The surface this binder covers is built from helices, a pair of strands and a loop between those strands, and it mixes exposed tyrosines with positively charged arginines and lysines. It belongs to a Vibrio protein, the transcription regulator PadR N-terminal domain-containing protein, and the chain shown may be just one domain of it.

Target sequence: MNLGNLLLAILEQRTQTGYDLTNRTMPESGAWQASHQQVYRELGRMTEKGLVSHEIEAQDGKPDRKKYSITQGGERVLNLLRNESTCDILSIIRSPASVMLEIGSETYFKSYIEKLNQEITQLKEKLNAHQKEKGVFCDNFTLHVERDIDVRKAELKFAERSLSMITSSNIATENAA

The binder is a helical minibinder of 72 residues that meets the target mostly through its first helix.

Starting sequence: SAEDQYRIESAEDSMDQLWFRNADLMAANEADEASPDPNSGAVRGRYRRRQAERNRIYPQLRGHQALIDALQ

Folding the sequences together gives this model.
Amino acid sequence: MNLGNLLLAILEQRTQTGYDLTNRTMPESGAWQASHQQVYRELGRMTEKGLVSHEIEAQDGKPDRKKYSITQGGERVLNLLRNESTCDILSIIRSPASVMLEIGSETYFKSYIEKLNQEITQLKEKLNAHQKEKGVFCDNFTLHVERDIDVRKAELKFAERSLSMITSSNIATENAA
Amino acid sequence: SAEDQYRIESAEDSMDQLWFRNADLMAANEADEASPDPNSGAVRGRYRRRQAERNRIYPQLRGHQALIDALQ
Repeated sequence: MNLGNLLLAILEQRTQTGYDLTNRTMPESGAWQASHQQVYRELGRMTEKGLVSHEIEAQDGKPDRKKYSITQGGERVLNLLRNESTCDILSIIRSPASVMLEIGSETYFKSYIEKLNQEITQLKEKLNAHQKEKGVFCDNFTLHVERDIDVRKAELKFAERSLSMITSSNIATENAA
Repeated sequence: SAEDQYRIESAEDSMDQLWFRNADLMAANEADEASPDPNSGAVRGRYRRRQAERNRIYPQLRGHQALIDALQ
């Protein structure tokens, strides 16, 4: 699954500019973010493959507007993806935190816990703002953000337990000396 | 205001064009890197010229973004 497939799904819903894709529709989808550079490069590749096309909209006193649409080729790709039954449960959690537990880094986990708490707070604020703006309680954006929060809460439990174990081990070593 | 909104949309459209030009320059550099002789003087010269153009694009993007931020 890649950025091109996400862009196809978004463009199936409506014609729009690269600016709208990057700054509005992708953030509002909640699936994931890509940089301006990545989006514009991918639109070029998808055009070469015949998956999307664009029209130039001339404007008086403003720069011309390039509006992207999905093609029949892009629609065929989406249909293949919708019929895909294969799923992999990613083998998963090769992360810096796992390694830092084996290293026994108290400093890392203190910083990690602080960052996780900050991100959970920011995500909760994002979810609240979305619900106030849209009046919609359950949409794809909500599902993505709630999942992001739950993942970080699980990681927080791991990080707090890890710090506790490292601290206890360090105290035991000092006392034995 | 309606005038502020017009200026914002014009800046957004300008940024869209600049990002497309930047992406085209990057794609051209990638094509040269995949060519049979990627270290030739001609390829290096094209790379330098494209990077110079990209370096002129980024300040314009920042200028448009600053206008949008000021008017929102």

Nothing here comes from a binding experiment: every structure and every outcome is computed. Each step makes its replacements in the running best and is compared with it.

What happens with Asp13Phe? The binder's Asp13 forms a salt bridge with target Arg65, hydrogen-bonds to Gln59 and rests against Pro63.

Prediction: The variant ranks about level with the starting design, which remains the running best. The ring lies against target Asp64 and Arg65, and binder residues 6, 9 and 10 gain contact with Pro63. The aspartate's polar links disappear, as do two hydrogen bonds to the target backbone and the salt bridge from binder Glu9 to Lys62. New packing may roughly repay the lost polar contacts.

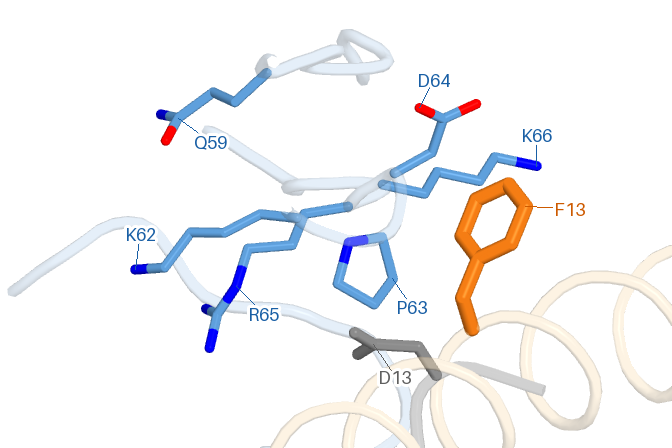
Asp13Phe beside target Gln59, Pro63, Asp64 and Arg65, with the old side chain gray, the new one orange and target residues blue. Throughout, dashed lines are the polar contacts of just the one model drawn; the text counts only contacts that most of the models share.

How does Glu30His fare? The binder's Glu30 sits at one end of the contact stretch of the first helix, in a salt bridge with target Arg41.

Prediction: It ranks far lower and is set aside. The binder can no longer be placed reliably on the target, so there are no new contacts to read. Histidine is mostly neutral, and the likely cost is the loss of a negative charge facing the arginine.

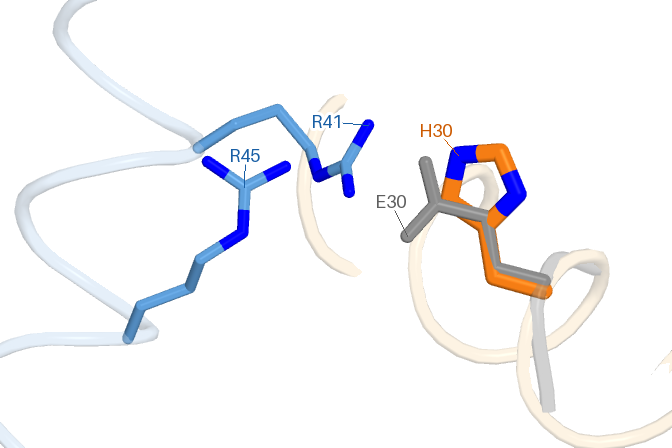
Glu30His, laid onto the earlier design's pose, near target Arg41 and Arg45.

What does Asp16Glu do? The binder's Asp16 hydrogen-bonds to the backbone of target Gly18 and Tyr19 and to Tyr40, while nestling against both tyrosines.

Prediction: The replacement is computed to be unfavorable, and Asp16 stays. No dependable bound arrangement emerges. Since the charge is unchanged, geometry is the probable cause: backbone partners have little freedom to move, and an extra methylene may carry the carboxylate past them.

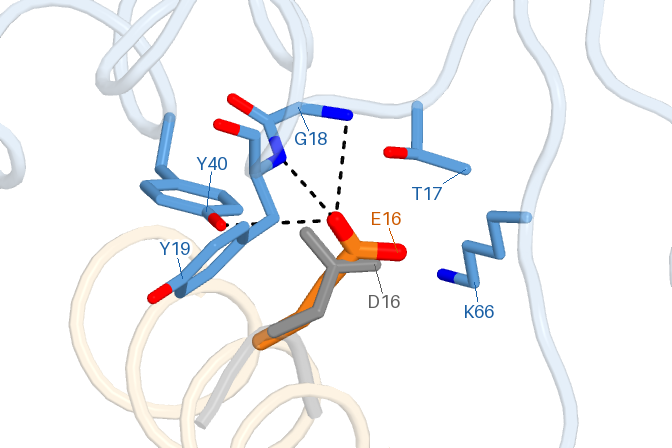
Asp16Glu among target Gly18, Tyr19 and Tyr40.

And what of Glu30Arg, which exchanges the binder glutamate paired with target Arg41 for a long, basic side chain?

Prediction: The modelled interaction gets much weaker, so the running best keeps its glutamate. The binder's position is again uncertain. A positive charge would be expected to repel target Arg41 and nearby Arg45, but histidine also does badly here, so the simplest shared explanation is the missing acid.

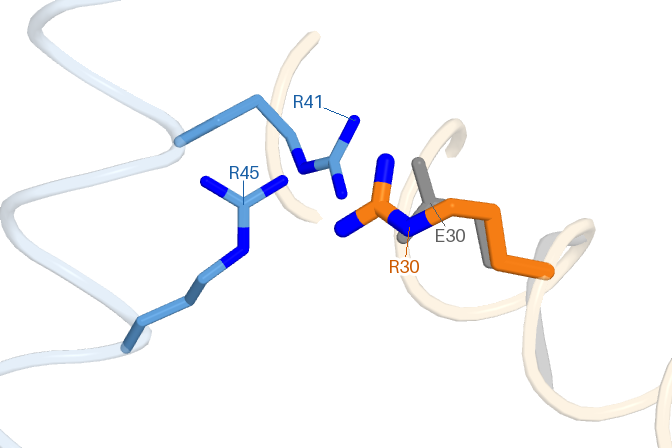
Glu30Arg, superimposed on the earlier design's pose, with target Arg41 and Arg45.

Where does Phe20Gln land? In the middle of the interface, the binder's Phe20 lies against target Tyr40, Leu43, Lys66 and Tyr68.

Prediction: It ranks far worse and is dropped. The model settles on no trustworthy complex, so contacts cannot explain the result. A flexible amide of this length may simply fit poorly among these side chains.

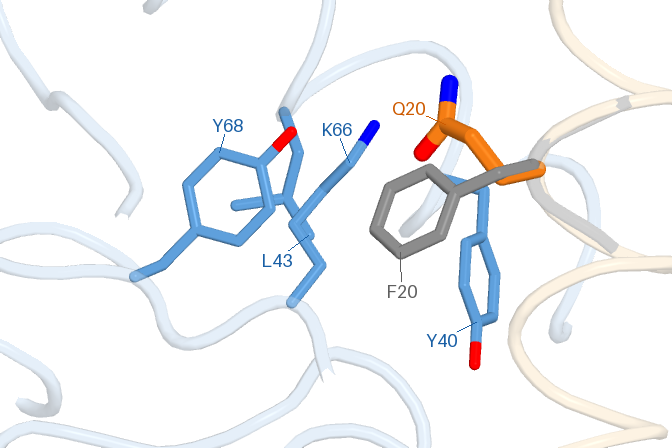
Phe20Gln, overlaid on the earlier design's pose, among target Tyr40, Leu43, Lys66 and Tyr68.

What follows from Tyr6Phe + Asn22Tyr? The binder's Tyr6 hydrogen-bonds to the backbone of target Asp60 and Gly61 in the loop and leans on Lys62, while binder Asn22 only grazes target Gln37.

Prediction: The pair ranks higher and becomes the running best. Phe6 gives up the hydrogen bonds but lies against target Gly61 and Lys62, and Tyr22 makes fuller contact with Gln37. Aromatic packing at two separate sites plausibly outweighs the loss of those bonds, although this step cannot divide the credit between the replacements.

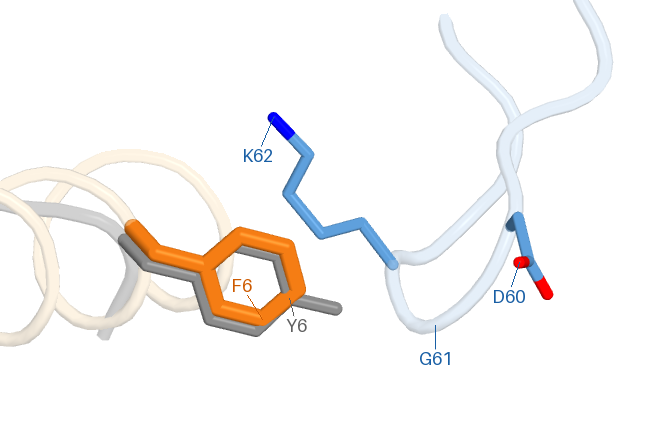
Tyr6Phe next to target Asp60, Gly61 and Lys62.

With those two in place, how does Phe20Asn compare? The binder's ring at position 20 still contacts target Tyr40, Leu43, Lys66 and Tyr68.

Prediction: The modelled interaction gets stronger, and Asn20 joins Phe6 and Tyr22 in the running best. Asparagine keeps only the contacts with target Tyr40 and Lys66, and binder Met26 loses the packing it had on Arg41, so the contacts do not account for the gain. Evidently a ring is not required. A compact polar group may fit where the longer glutamine does not, though the two amides are tested in different backgrounds.

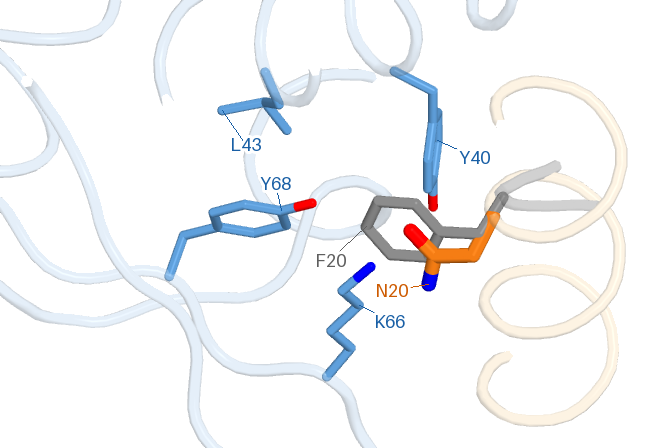
Phe20Asn with target Tyr40, Leu43, Lys66 and Tyr68.

What comes of Gln17Asn + Trp19Asn? The binder's Gln17 touches target Pro63 and hydrogen-bonds to the backbone of Asp64, and binder Trp19 spans His36, Gln37 and Tyr40 on a target helix.

Prediction: This step is computed to be strongly unfavorable, and neither replacement is kept. Asn17 holds the backbone bond but leaves Pro63, Asn19 reaches only Tyr40, and binder Glu30 stops resting against target Arg41. Losing the broad indole surface is a plausible cause, but this pair alone cannot show it.

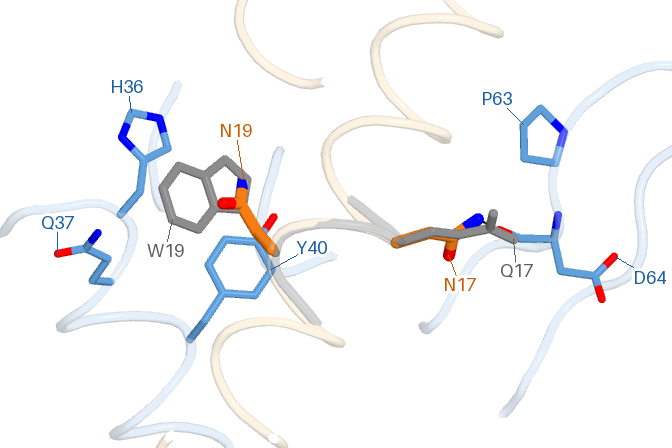
Gln17Asn + Trp19Asn with target His36, Gln37, Tyr40, Pro63 and Asp64.

How about Trp19Tyr + Asn20Ser? The binder's Trp19 covers target His36, Gln37 and Tyr40, and its neighbor Asn20 meets Tyr40 and Lys66.

Prediction: The variant ranks lower, leaving the running best as it is. The new tyrosine retains target His36 and Tyr40 but misses Gln37, while Ser20 touches Tyr40 and hydrogen-bonds to Lys66. Binder Glu30 again loses its packing against Arg41. The added hydrogen bond seems not to make up for reduced coverage of the helix, though either replacement could be responsible.

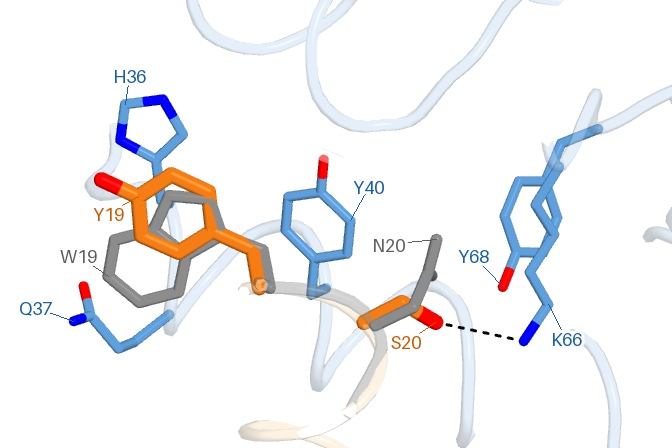
Trp19Tyr + Asn20Ser facing target His36, Gln37, Tyr40 and Lys66.

What does Gln17Asn do by itself, shortening the binder side chain that contacts target Pro63 and the backbone of Asp64?

Prediction: The ranking is essentially unchanged, and Gln17 is retained. Asn17 preserves the hydrogen bond to Asp64 and loses the Pro63 contact, which therefore looks dispensable. This points to Trp19Asn as the main source of the large drop when the two are combined.

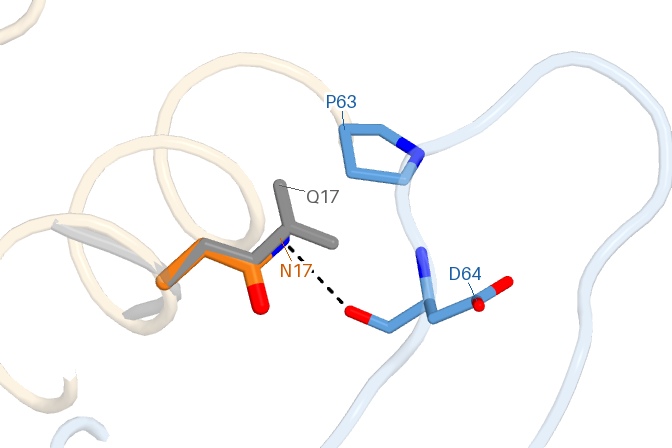
Gln17Asn beside target Pro63 and Asp64.

What is the effect of Met26Asp? In the running best, the binder's Met26 only brushes target Arg41.

Prediction: It is computed to be roughly neutral and is not adopted. Asp26 is also at the very margin of contact with Arg41 and forms no salt bridge. An opposite charge nearby presumably adds little when the side chain is too short or points the wrong way to pair.

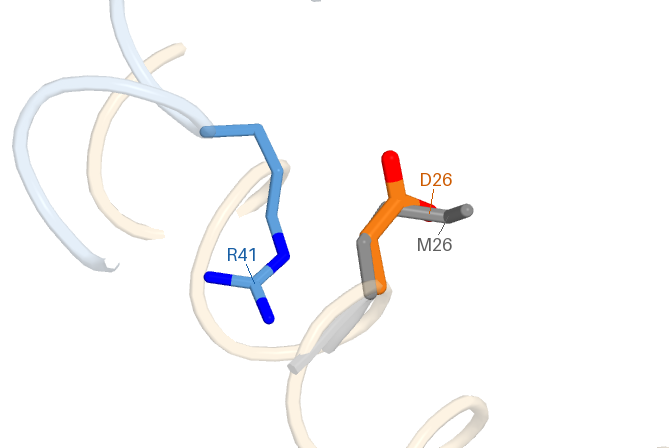
Met26Asp near target Arg41.

How does the design respond to Ser10Trp + Glu12Ile? The binder's Ser10 touches target Lys62. Binder Glu12 lies against target Tyr19, and by now lacks the salt bridge to Arg24 seen in the starting design.

Prediction: The pair ranks about the same, and the running best stands. Trp10 covers target Lys62 and Pro63, and Ile12 keeps the contact with Tyr19, but binder Phe6 comes away from Gly61. Packing gained on one part of the loop may be offset by packing lost on another.

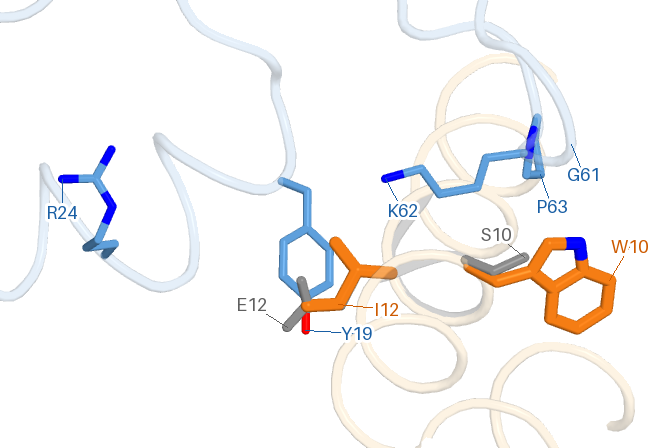
Ser10Trp + Glu12Ile with target Tyr19, Arg24, Gly61, Lys62 and Pro63.

What about Glu12Val + Ala23Tyr? Each of these binder residues rests on a target tyrosine, Glu12 on Tyr19 and Ala23 on Tyr40.

Prediction: The design ranks much worse and is discarded. Val12 still meets Tyr19, and Tyr23 contacts target His36, Gln37 and Tyr40, with a hydrogen bond to His36. Meanwhile binder Trp19 and Tyr22 lose their packing on Gln37, and Asp16 loses its packing on Tyr40. The large ring probably crowds its neighbors out of place, although a contribution from the valine cannot be excluded.

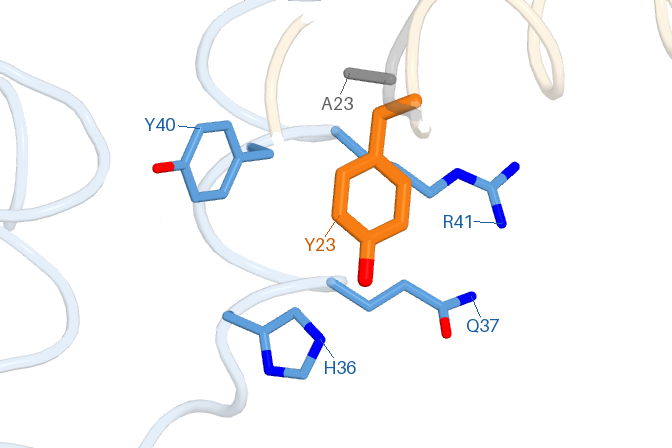
Ala23Tyr against target His36, Gln37, Tyr40 and Arg41.

Where does Tyr22Asp leave the design? The binder's Tyr22 lies against target Gln37.

Prediction: The modelled interaction holds about steady, and Tyr22 is carried on. Asp22 scarcely reaches Gln37, but Tyr58 on the binder's second helix gains a hydrogen bond to it, which may compensate. The ring at position 22 thus appears not to be essential.

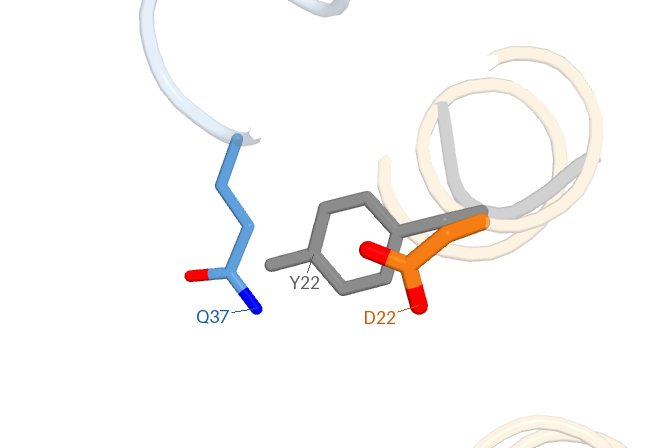
Tyr22Asp next to target Gln37.

What results from Glu9Leu + Tyr58Trp? The binder's Glu9 forms a salt bridge with target Lys62, and Tyr58, on the binder's second helix, makes only glancing contact with target Gln37.

Prediction: The combination is computed to be highly unfavorable and is not kept. Leu9 hardly meets Lys62, and Trp58 stays at the fringe of Gln37. A salt bridge lost with nothing in return is a likely reason, since Asp13Phe loses the same bridge, gains packing and stays level. The bulkier tryptophan could also play a part.

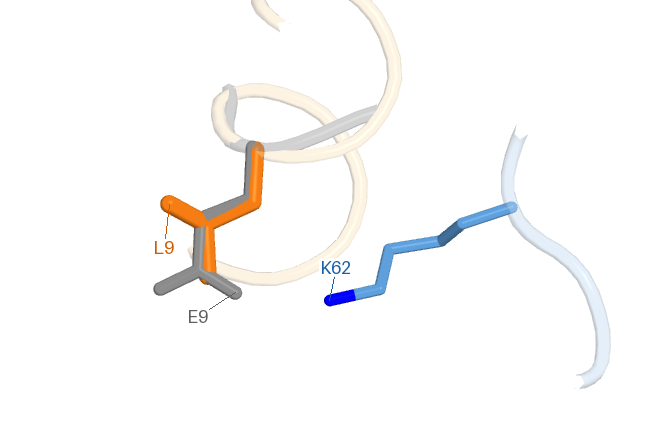
Glu9Leu beside target Lys62.

The best design overall is Tyr6Phe + Phe20Asn + Asn22Tyr. It ranks far better than the start, and its interface is predicted with confidence.

Final sequence: SAEDQFRIESAEDSMDQLWNRYADLMAANEADEASPDPNSGAVRGRYRRRQAERNRIYPQLRGHQALIDALQ

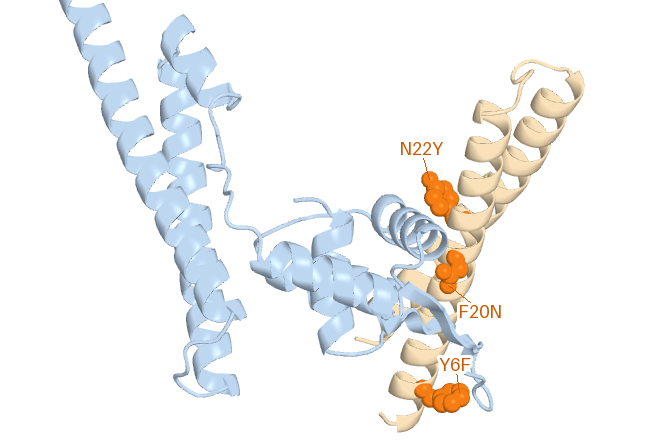
The whole final complex, with the target pale blue, the binder pale orange and the side chains that differ from the start as orange spheres.

For this target, the predictions favor a helix with acidic side chains at both ends of its contact face: binder Glu9 and Asp13 toward target Lys62 and Arg65, and binder Glu30 toward Arg41 and Arg45. The case for an acid is clearest at position 30, whereas position 13 also accepts phenylalanine. In the center, around target Tyr40, they favor a short acid at binder position 16 that bonds to the backbone of target Tyr19, a broad tryptophan at 19, a compact asparagine at 20 and probably a small residue at 23. Binder Phe6 and Tyr22 are favored as a pair, while positions 10, 12, 17, 22 and 26 each tolerate some change.

The predictions argue against removing the negative charge at binder position 30, lengthening the acid at 16, shrinking the side chain at 19 or placing glutamine at 20. Less certainly, because the evidence comes from paired replacements, they also argue against a bulky ring at 23 and against giving up the salt bridge at 9 without a contact to take its place.